Mutation rounds on a minibinder for desulfoferrodoxin

The target was desulfoferrodoxin from Sporomusaceae.

Target sequence: MNFYQCEDCGNIAGLITDNGGKLTCCDKQMAKLEANVMEGSKEKHIPVAVKEDDMLKVSVGASPHKMLPEHYTYWVAVTTEDRDEFVYLKPGMVPEATFPYLGKGTVYAYCNVHGLWKSEI

Starting binder sequence: GSNLAYLIPGADRLRVDRVKDKKGREYILAWEYRNDKLVAVTVYDDEGRPVAVISRDPSEGHVSLKKFKKSKSVEDVLELAREALERRR

Predicted complex (target, then binder):
Amino acid sequence: MNFYQCEDCGNIAGLITDNGGKLTCCDKQMAKLEANVMEGSKEKHIPVAVKEDDMLKVSVGASPHKMLPEHYTYWVAVTTEDRDEFVYLKPGMVPEATFPYLGKGTVYAYCNVHGLWKSEI
Amino acid sequence: GSNLAYLIPGADRLRVDRVKDKKGREYILAWEYRNDKLVAVTVYDDEGRPVAVISRDPSEGHVSLKKFKKSKSVEDVLELAREALERRR
Repeated sequence: MNFYQCEDCGNIAGLITDNGGKLTCCDKQMAKLEANVMEGSKEKHIPVAVKEDDMLKVSVGASPHKMLPEHYTYWVAVTTEDRDEFVYLKPGMVPEATFPYLGKGTVYAYCNVHGLWKSEI
Repeated sequence: GSNLAYLIPGADRLRVDRVKDKKGREYILAWEYRNDKLVAVTVYDDEGRPVAVISRDPSEGHVSLKKFKKSKSVEDVLELAREALERRR
């Protein structure tokens, strides 16, 4: 899935349908987010997904990410062919989320400081 | 063409499904959760245009329906969403 962010307000959009139009926010074209390109600990940022029965347990990351008001995992997502699902996290929560296992897909985690990170299912 | 993109501030979980009605027409359902309970479903056509919103009234707890376009072709999808909202699942 392609994600975009407004440089002014920080709103993030993930495209569900991409028909070639431009995404705008605050009268500006939104900037495309690139996954796994920011400097930062890959051990704490790349999401880890483990299949358990019919569920997918996602942790951010192999070593738990900070969950402070100024530095936390904002959301975790699992994207597959027929379903995209997002779990929004708050400071003080454990940086984990559970989803149904639906086969091949991509797991994303977004850090409010270090941007977008992903791994394949 | 138009793009459909999602961010729903104030939700705890968002689920987006691509589904077909009984005649094989494609829709996109956005399921919004708060406190692990389903609170709203928005139905979009395959071009990303909103067709209906089915939501739970926070003040009374009743399920309500808002249609943006009259169409009988969405009724089986709307009934599925209504039943899920009544069970809050």

All structures and binding effects reported here came from prediction, and none was measured.

Round 1 applied S2N, L7H and R13T to the starting binder, and predicted affinity fell sharply. No reliable bound structure emerged. In the starting design, loop residue S2 had hydrogen-bonded through its backbone to target N19, and L7 had rested against target I12 and A13. R13, on the binder's first strand, had formed a salt bridge with target E85, lain along V87 and hydrogen-bonded to the T98 backbone. Short, uncharged threonine was a plausible culprit, though it was not tested alone.

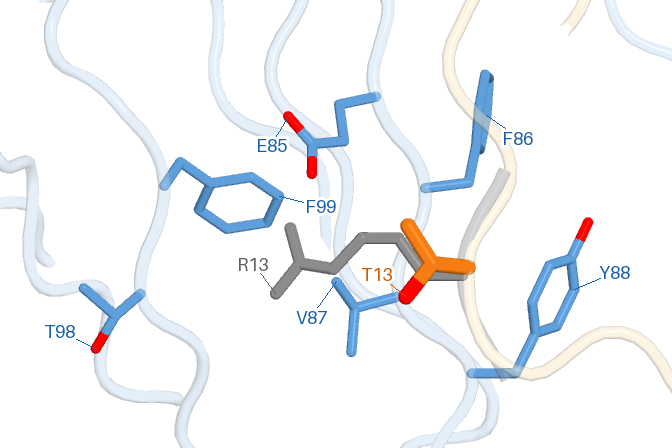
R13T near target E85, V87 and T98, with the old side chain gray, the new one orange and target residues blue. Here and below, any dashes link polar atoms that lie close in one sampled model; only those that persist from model to model count as bonds in the text.

Round 2 tried N3I and L14I, which left predicted binding about as it was. Binder N3 had touched target L15 and G21 and hydrogen-bonded to the N19 and G21 backbone, whereas I3 paired its backbone with I16. On the first strand, I14 kept its backbone bond to target F86, but its side chain moved from F86 to Y88. The start remained the running best.

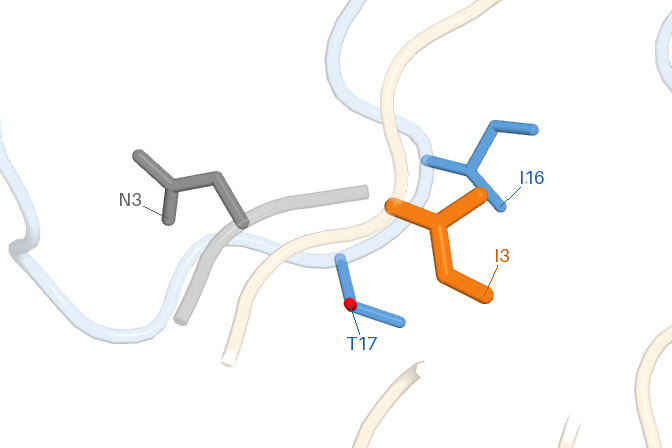
N3I beside target I16 and T17, with the old binder laid onto the new pose.

In round 3, the S2T and L7F variant seemed to have much the same predicted affinity as the running best. Binder T2 kept the backbone bond to target N19, which needed no particular side chain. F7 still met target A13 and traded I12 for N11. Neither mutation was kept.

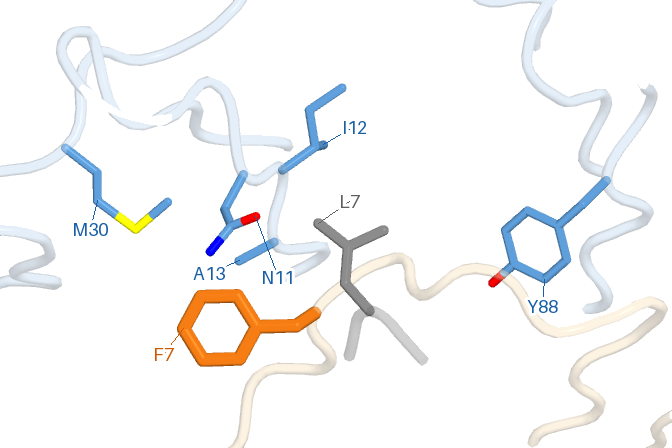
L7F near target N11, I12 and A13.

In round 4, the L4S and V16A variant lost to the running best on predicted affinity. Both binder positions kept their backbone bonds, but S4 stopped packing against target I16 and T17, and A16 no longer reached I16. New contacts from binder Y6 and I8 did not compensate. The smaller side chains probably left the hydrophobic I16 poorly covered.

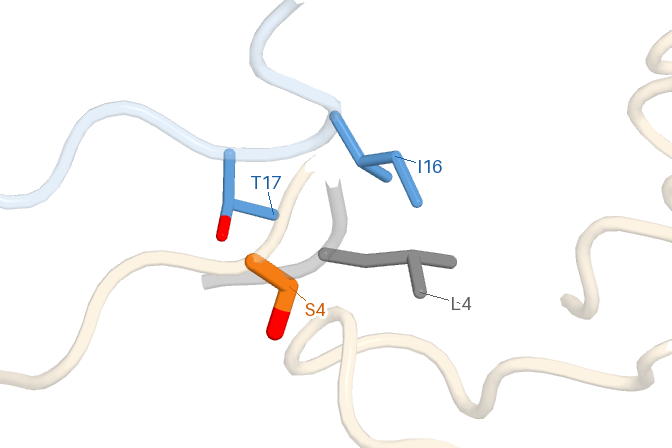
L4S beside target I16 and T17.

Round 5 entered L7V and R15L, and the computed verdict was strongly destabilizing for binding. Binder V7 touched only target N11, giving up I12 and A13. L15 lay against target R83 and E85 as the arginine had. Its positive charge near R83 was gone, but binder R88 now approached that residue. Lost packing at position 7 or lost attraction to E85 could have been responsible.

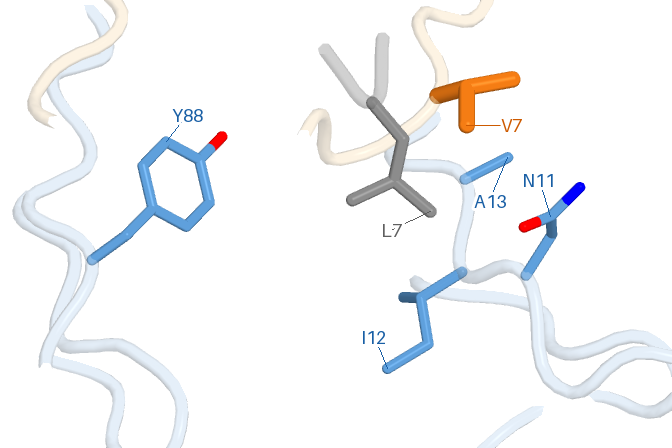
L7V near target N11, I12 and A13.

As a result of L7F, R13I and R15M in round 6, much of the predicted affinity was lost. The variant had no dependable pose. Since L7F had been tolerated in round 3, suspicion fell on removing the two binder arginines beside target E85, which left that acid without its nearby positive charges.

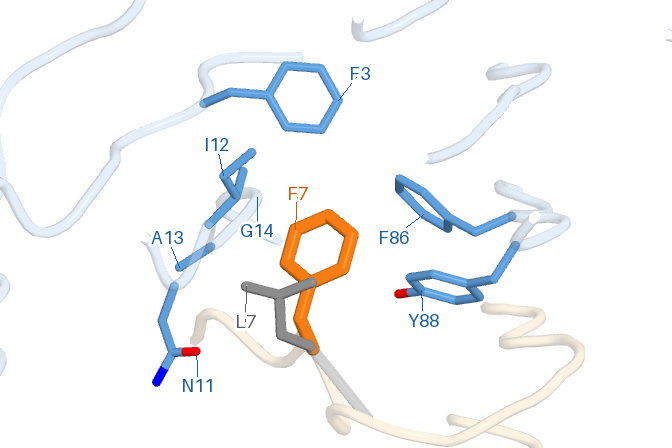
L7F with target I12, A13, F86 and Y88 among the residues drawn.

Round 7 combined S2N, N3I and L7H, which strengthened predicted binding. Where binder S2 had made only a backbone bond, N2 nestled against target L15, T17, D18 and N19 and hydrogen-bonded to the N19 and G20 backbone. An asparagine amide suits such exposed loop backbone. I3 took over the pairing with target I16 and T17 that L4 had held, and L4 now lay against A13, L15 and L23. H7 left target I12 and A13 for the ring of Y88.

The binder's N-terminal loop had apparently slid by one residue. N3I had brought no gain alongside L14I, and S2N and L7H had fared badly alongside R13T, so no single mutation could be credited. All three were carried forward in the new running best.

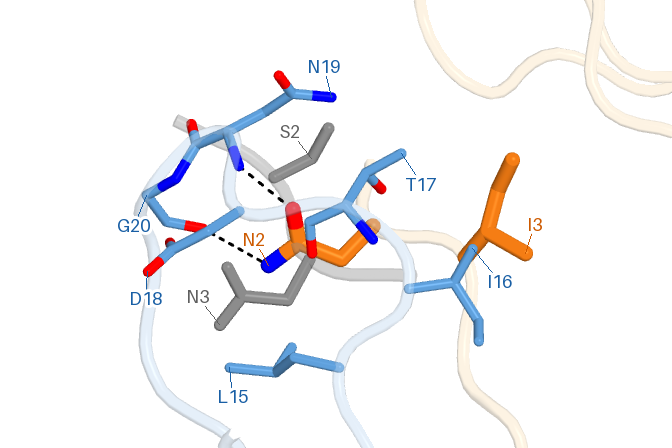
S2N and N3I along target L15 to G20, with the old binder laid onto the new pose.

In round 8, the L4M and R13N variant appeared far weaker in predicted affinity than the running best. No trustworthy complex was obtained. Methionine might have fitted the target's A13, L15 and L23 patch less well than leucine. Asparagine could not supply the salt bridge to target E85, and every replacement of binder R13 so far had coincided with an unresolved pose.

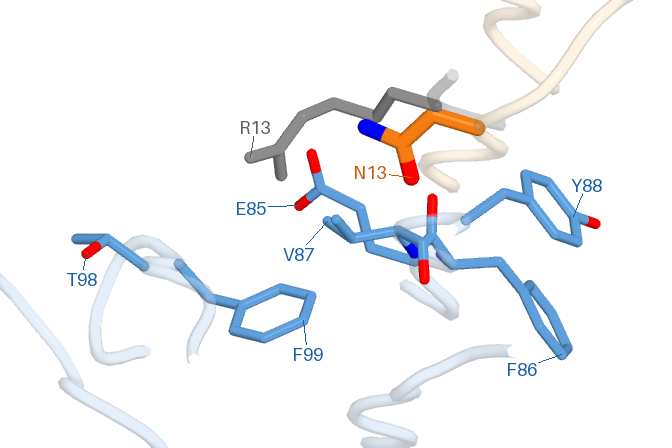
R13N near target E85, V87 and T98, with the variant laid onto the earlier design's pose.

In round 9, the L14I and S71H variant lost on computed affinity. Binder position 71 had no consistent target contact either way. L14 had touched both target F86 and Y88, while I14 packed only against Y88, and binder N2 and R18 each lost a contact. The branched isoleucine may have fitted F86 less well, although the tie in round 2 suggested that any cost depended on context.

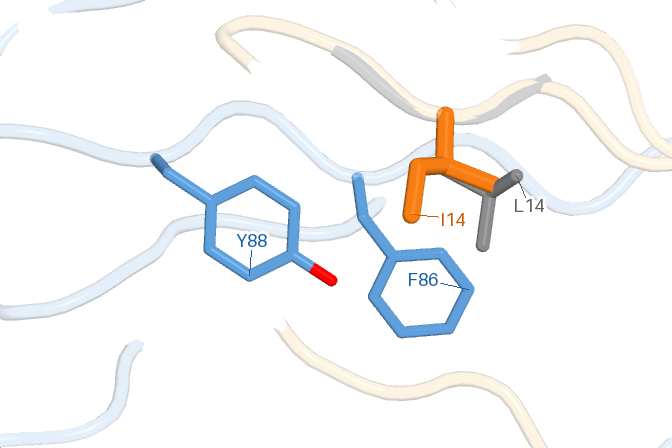
L14I beside target F86 and Y88.

Round 10 entered N2S and R18A, with a predicted verdict of heavily destabilizing. Binder S2 made only a backbone bond to target T17. R18, on the first strand, had formed a salt bridge with target D84 and hydrogen-bonded to the I16 and D82 backbone, whereas A18 merely grazed D82. The pose shifted, and binder I3 came away from I16. Two polar anchors had probably been removed at once.

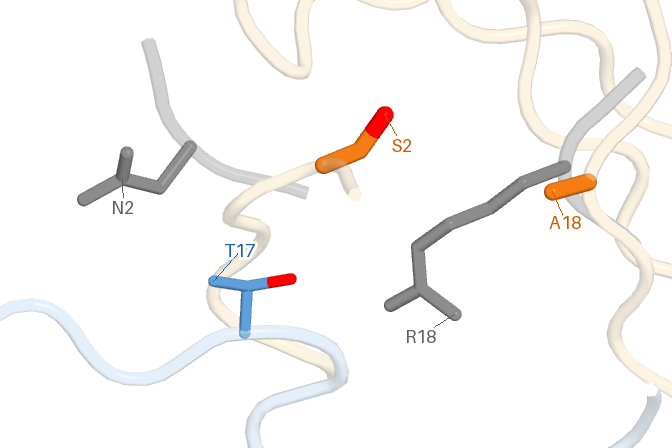
N2S and R18A with target T17, the old binder laid onto the new pose.

With G1S, A11Q and R18N in round 11, predicted affinity dropped steeply. The binder could not be placed with confidence. Its G1 had made a backbone bond to target N19, and A11 had only brushed Y88. R18 had the most to lose, since asparagine lacks the reach and charge to pair with target D84, but the effects were not separated.

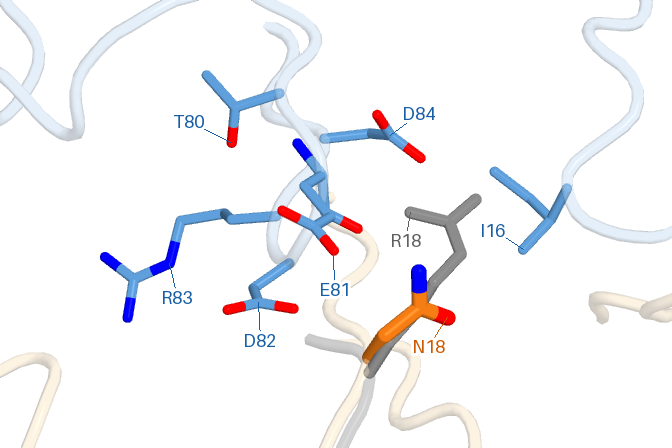
R18N near target I16, D82 and D84, with the variant laid onto the earlier design's pose.

Round 12 tried L38A and E47K, which strengthened binding in the prediction. Binder position 38, on the third strand, had no lasting target contact before or after. Loop residue E47 had just skimmed target N19, and K47 made no stable contact. These contacts did not explain the gain. Both mutations joined the running best.

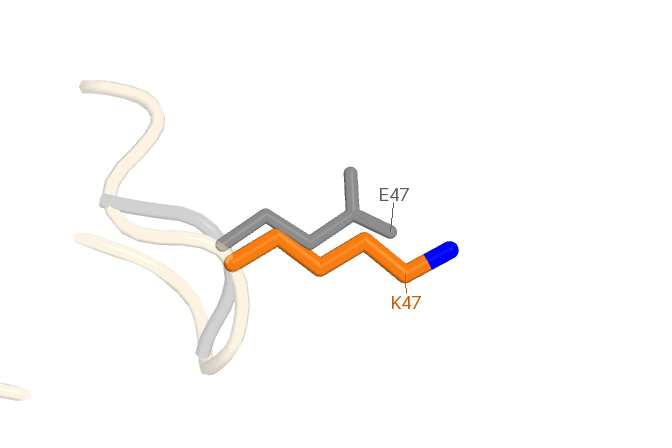
E47K, with no target residue close enough to be drawn.

In round 13, the I3M, H7K and I28T variant seemed much lower in modelled affinity than the running best. Binder M3 kept its backbone pairing but no longer packed against target T17. H7 had by now been hydrogen-bonding to target Y74 and touching both Y74 and Y88, while K7 retained only Y88. On the second strand, the smaller, polar T28 hardly reached target I16. Thinner packing at all three sites probably added up.

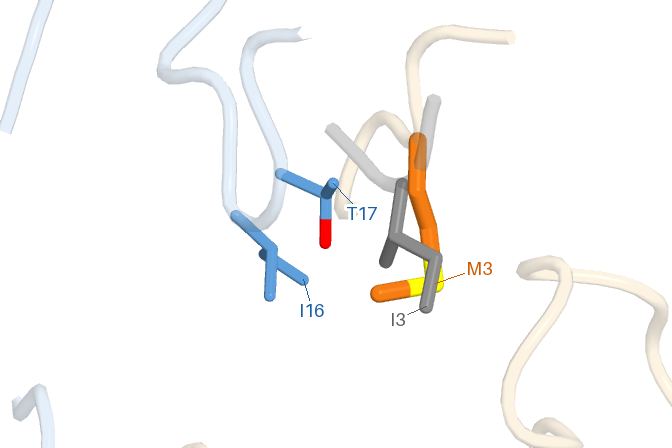
I3M beside target I16 and T17.

In round 14, the L4V, L14I and Y44F variant lost to the running best on expected affinity. Binder V4 still met target A13, L15 and L23, and position 44 had no regular target contact. I14 again exchanged target F86 for Y88. That was the clearest change, though the shorter valine might also have filled its patch less fully.

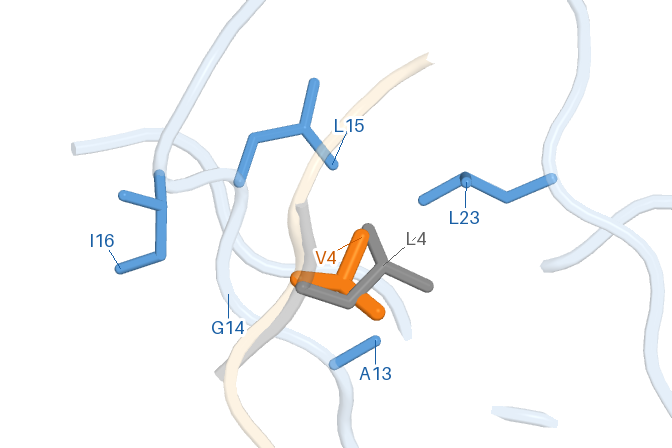
L4V among target A13, L15 and L23.

Round 15 entered N2Q, L14I and R15W, and the computed verdict was severely destabilizing. No credible pose was found. Binder N2 had been hydrogen-bonding to target T17 and the D18, N19 and G20 backbone, and glutamine's extra carbon could have misplaced the amide. Tryptophan put a bulky, uncharged ring where binder R15 had lain beside target R83 and E85. L14I had not abolished the pose before, which pointed toward the other two.

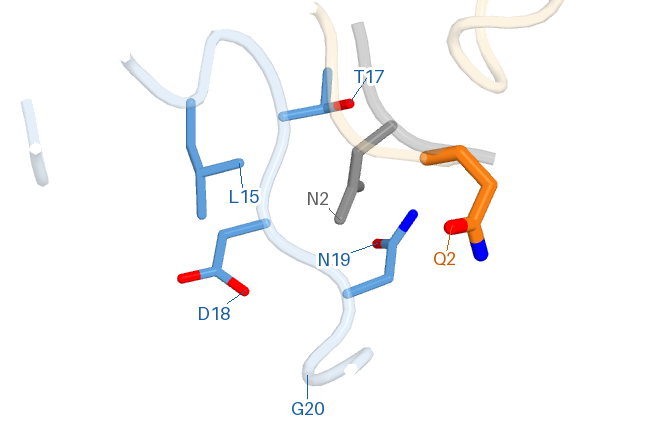
N2Q near target L15, T17, D18, N19 and G20.

As a result of N2H, D12N and I28L in round 16, predicted affinity fell a long way. Binder N12 kept the backbone bond to target Y88, and L28 still touched I16. H2, however, lost its hold on the target, and neighboring I3 lost its backbone bonds to I16 and T17. The ring apparently could not stand in for the amide that had secured this loop.

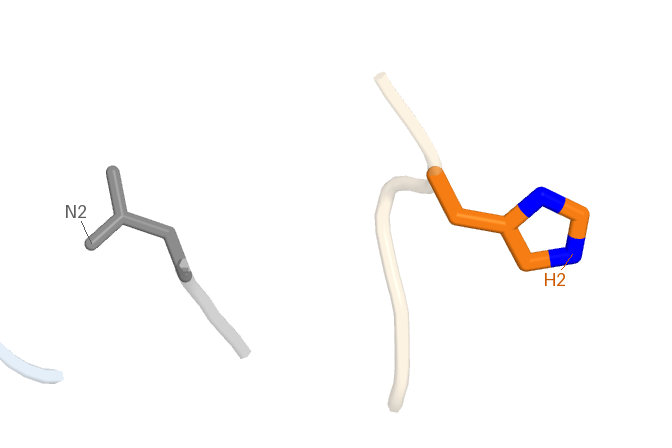
N2H, with the old binder laid onto the new pose and no target residue close enough to be drawn.

Round 17 tried N2I, H7W and D12N, which greatly weakened predicted binding. Binder I2 settled against target L15 and L23 without the asparagine's hydrogen bonds, and I3 lost T17. W7 made no sustained contact, giving up target Y74 and Y88, while N12 again kept its backbone bond. Added hydrophobic bulk seemingly did not replace the polar fit at positions 2 and 7.

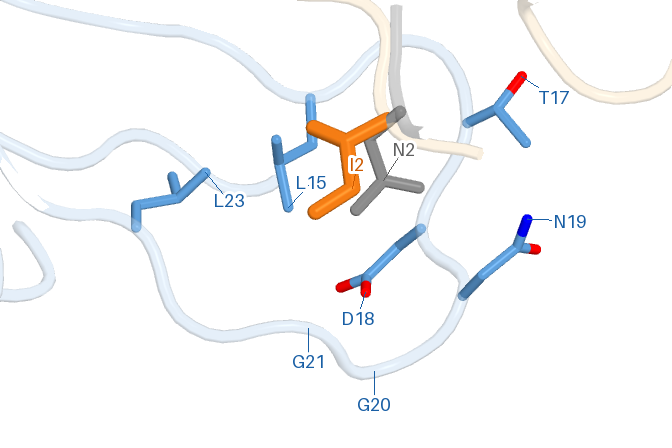
N2I near target L15, T17, N19 and L23.

The best design overall was the round 12 variant, carrying S2N, N3I, L7H, L38A and E47K. It was predicted to bind far better than the start, with a confidently modelled interface.

Final binder sequence: GNILAYHIPGADRLRVDRVKDKKGREYILAWEYRNDKAVAVTVYDDKGRPVAVISRDPSEGHVSLKKFKKSKSVEDVLELAREALERRR

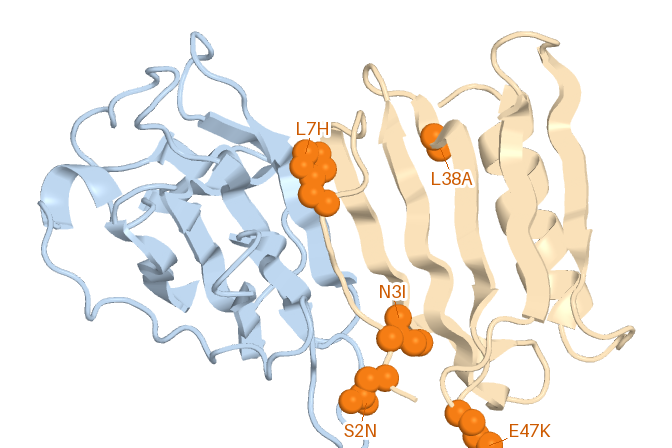
The final complex, with the target pale blue, the binder pale orange and side chains that differ from the start as orange spheres.

The predictions favored a binder that paired its backbone with two stretches of the target, G14 to T17 through its N-terminal loop and D82 to Y88 through its first strand. In the loop, they favored asparagine at binder position 2 for the target's T17 to G20 turn, isoleucine at 3 against I16 and T17, leucine at 4 on A13, L15 and L23, and histidine at 7 against Y74 and Y88. Binder L14 suited target F86, and hydrophobic V16 and I28 covered target I16. The charged side called for binder R13 and R15 beside target E85, D17 opposite R83, and R18 reaching D84, although D17 was never varied.

The predictions disfavored variants that replaced those arginines, even R15 with its like-charged neighbor, swapped out N2 once the loop had shifted, or shrank the side chains around target I16. Mutations always came in groups, so each of these preferences remained an inference.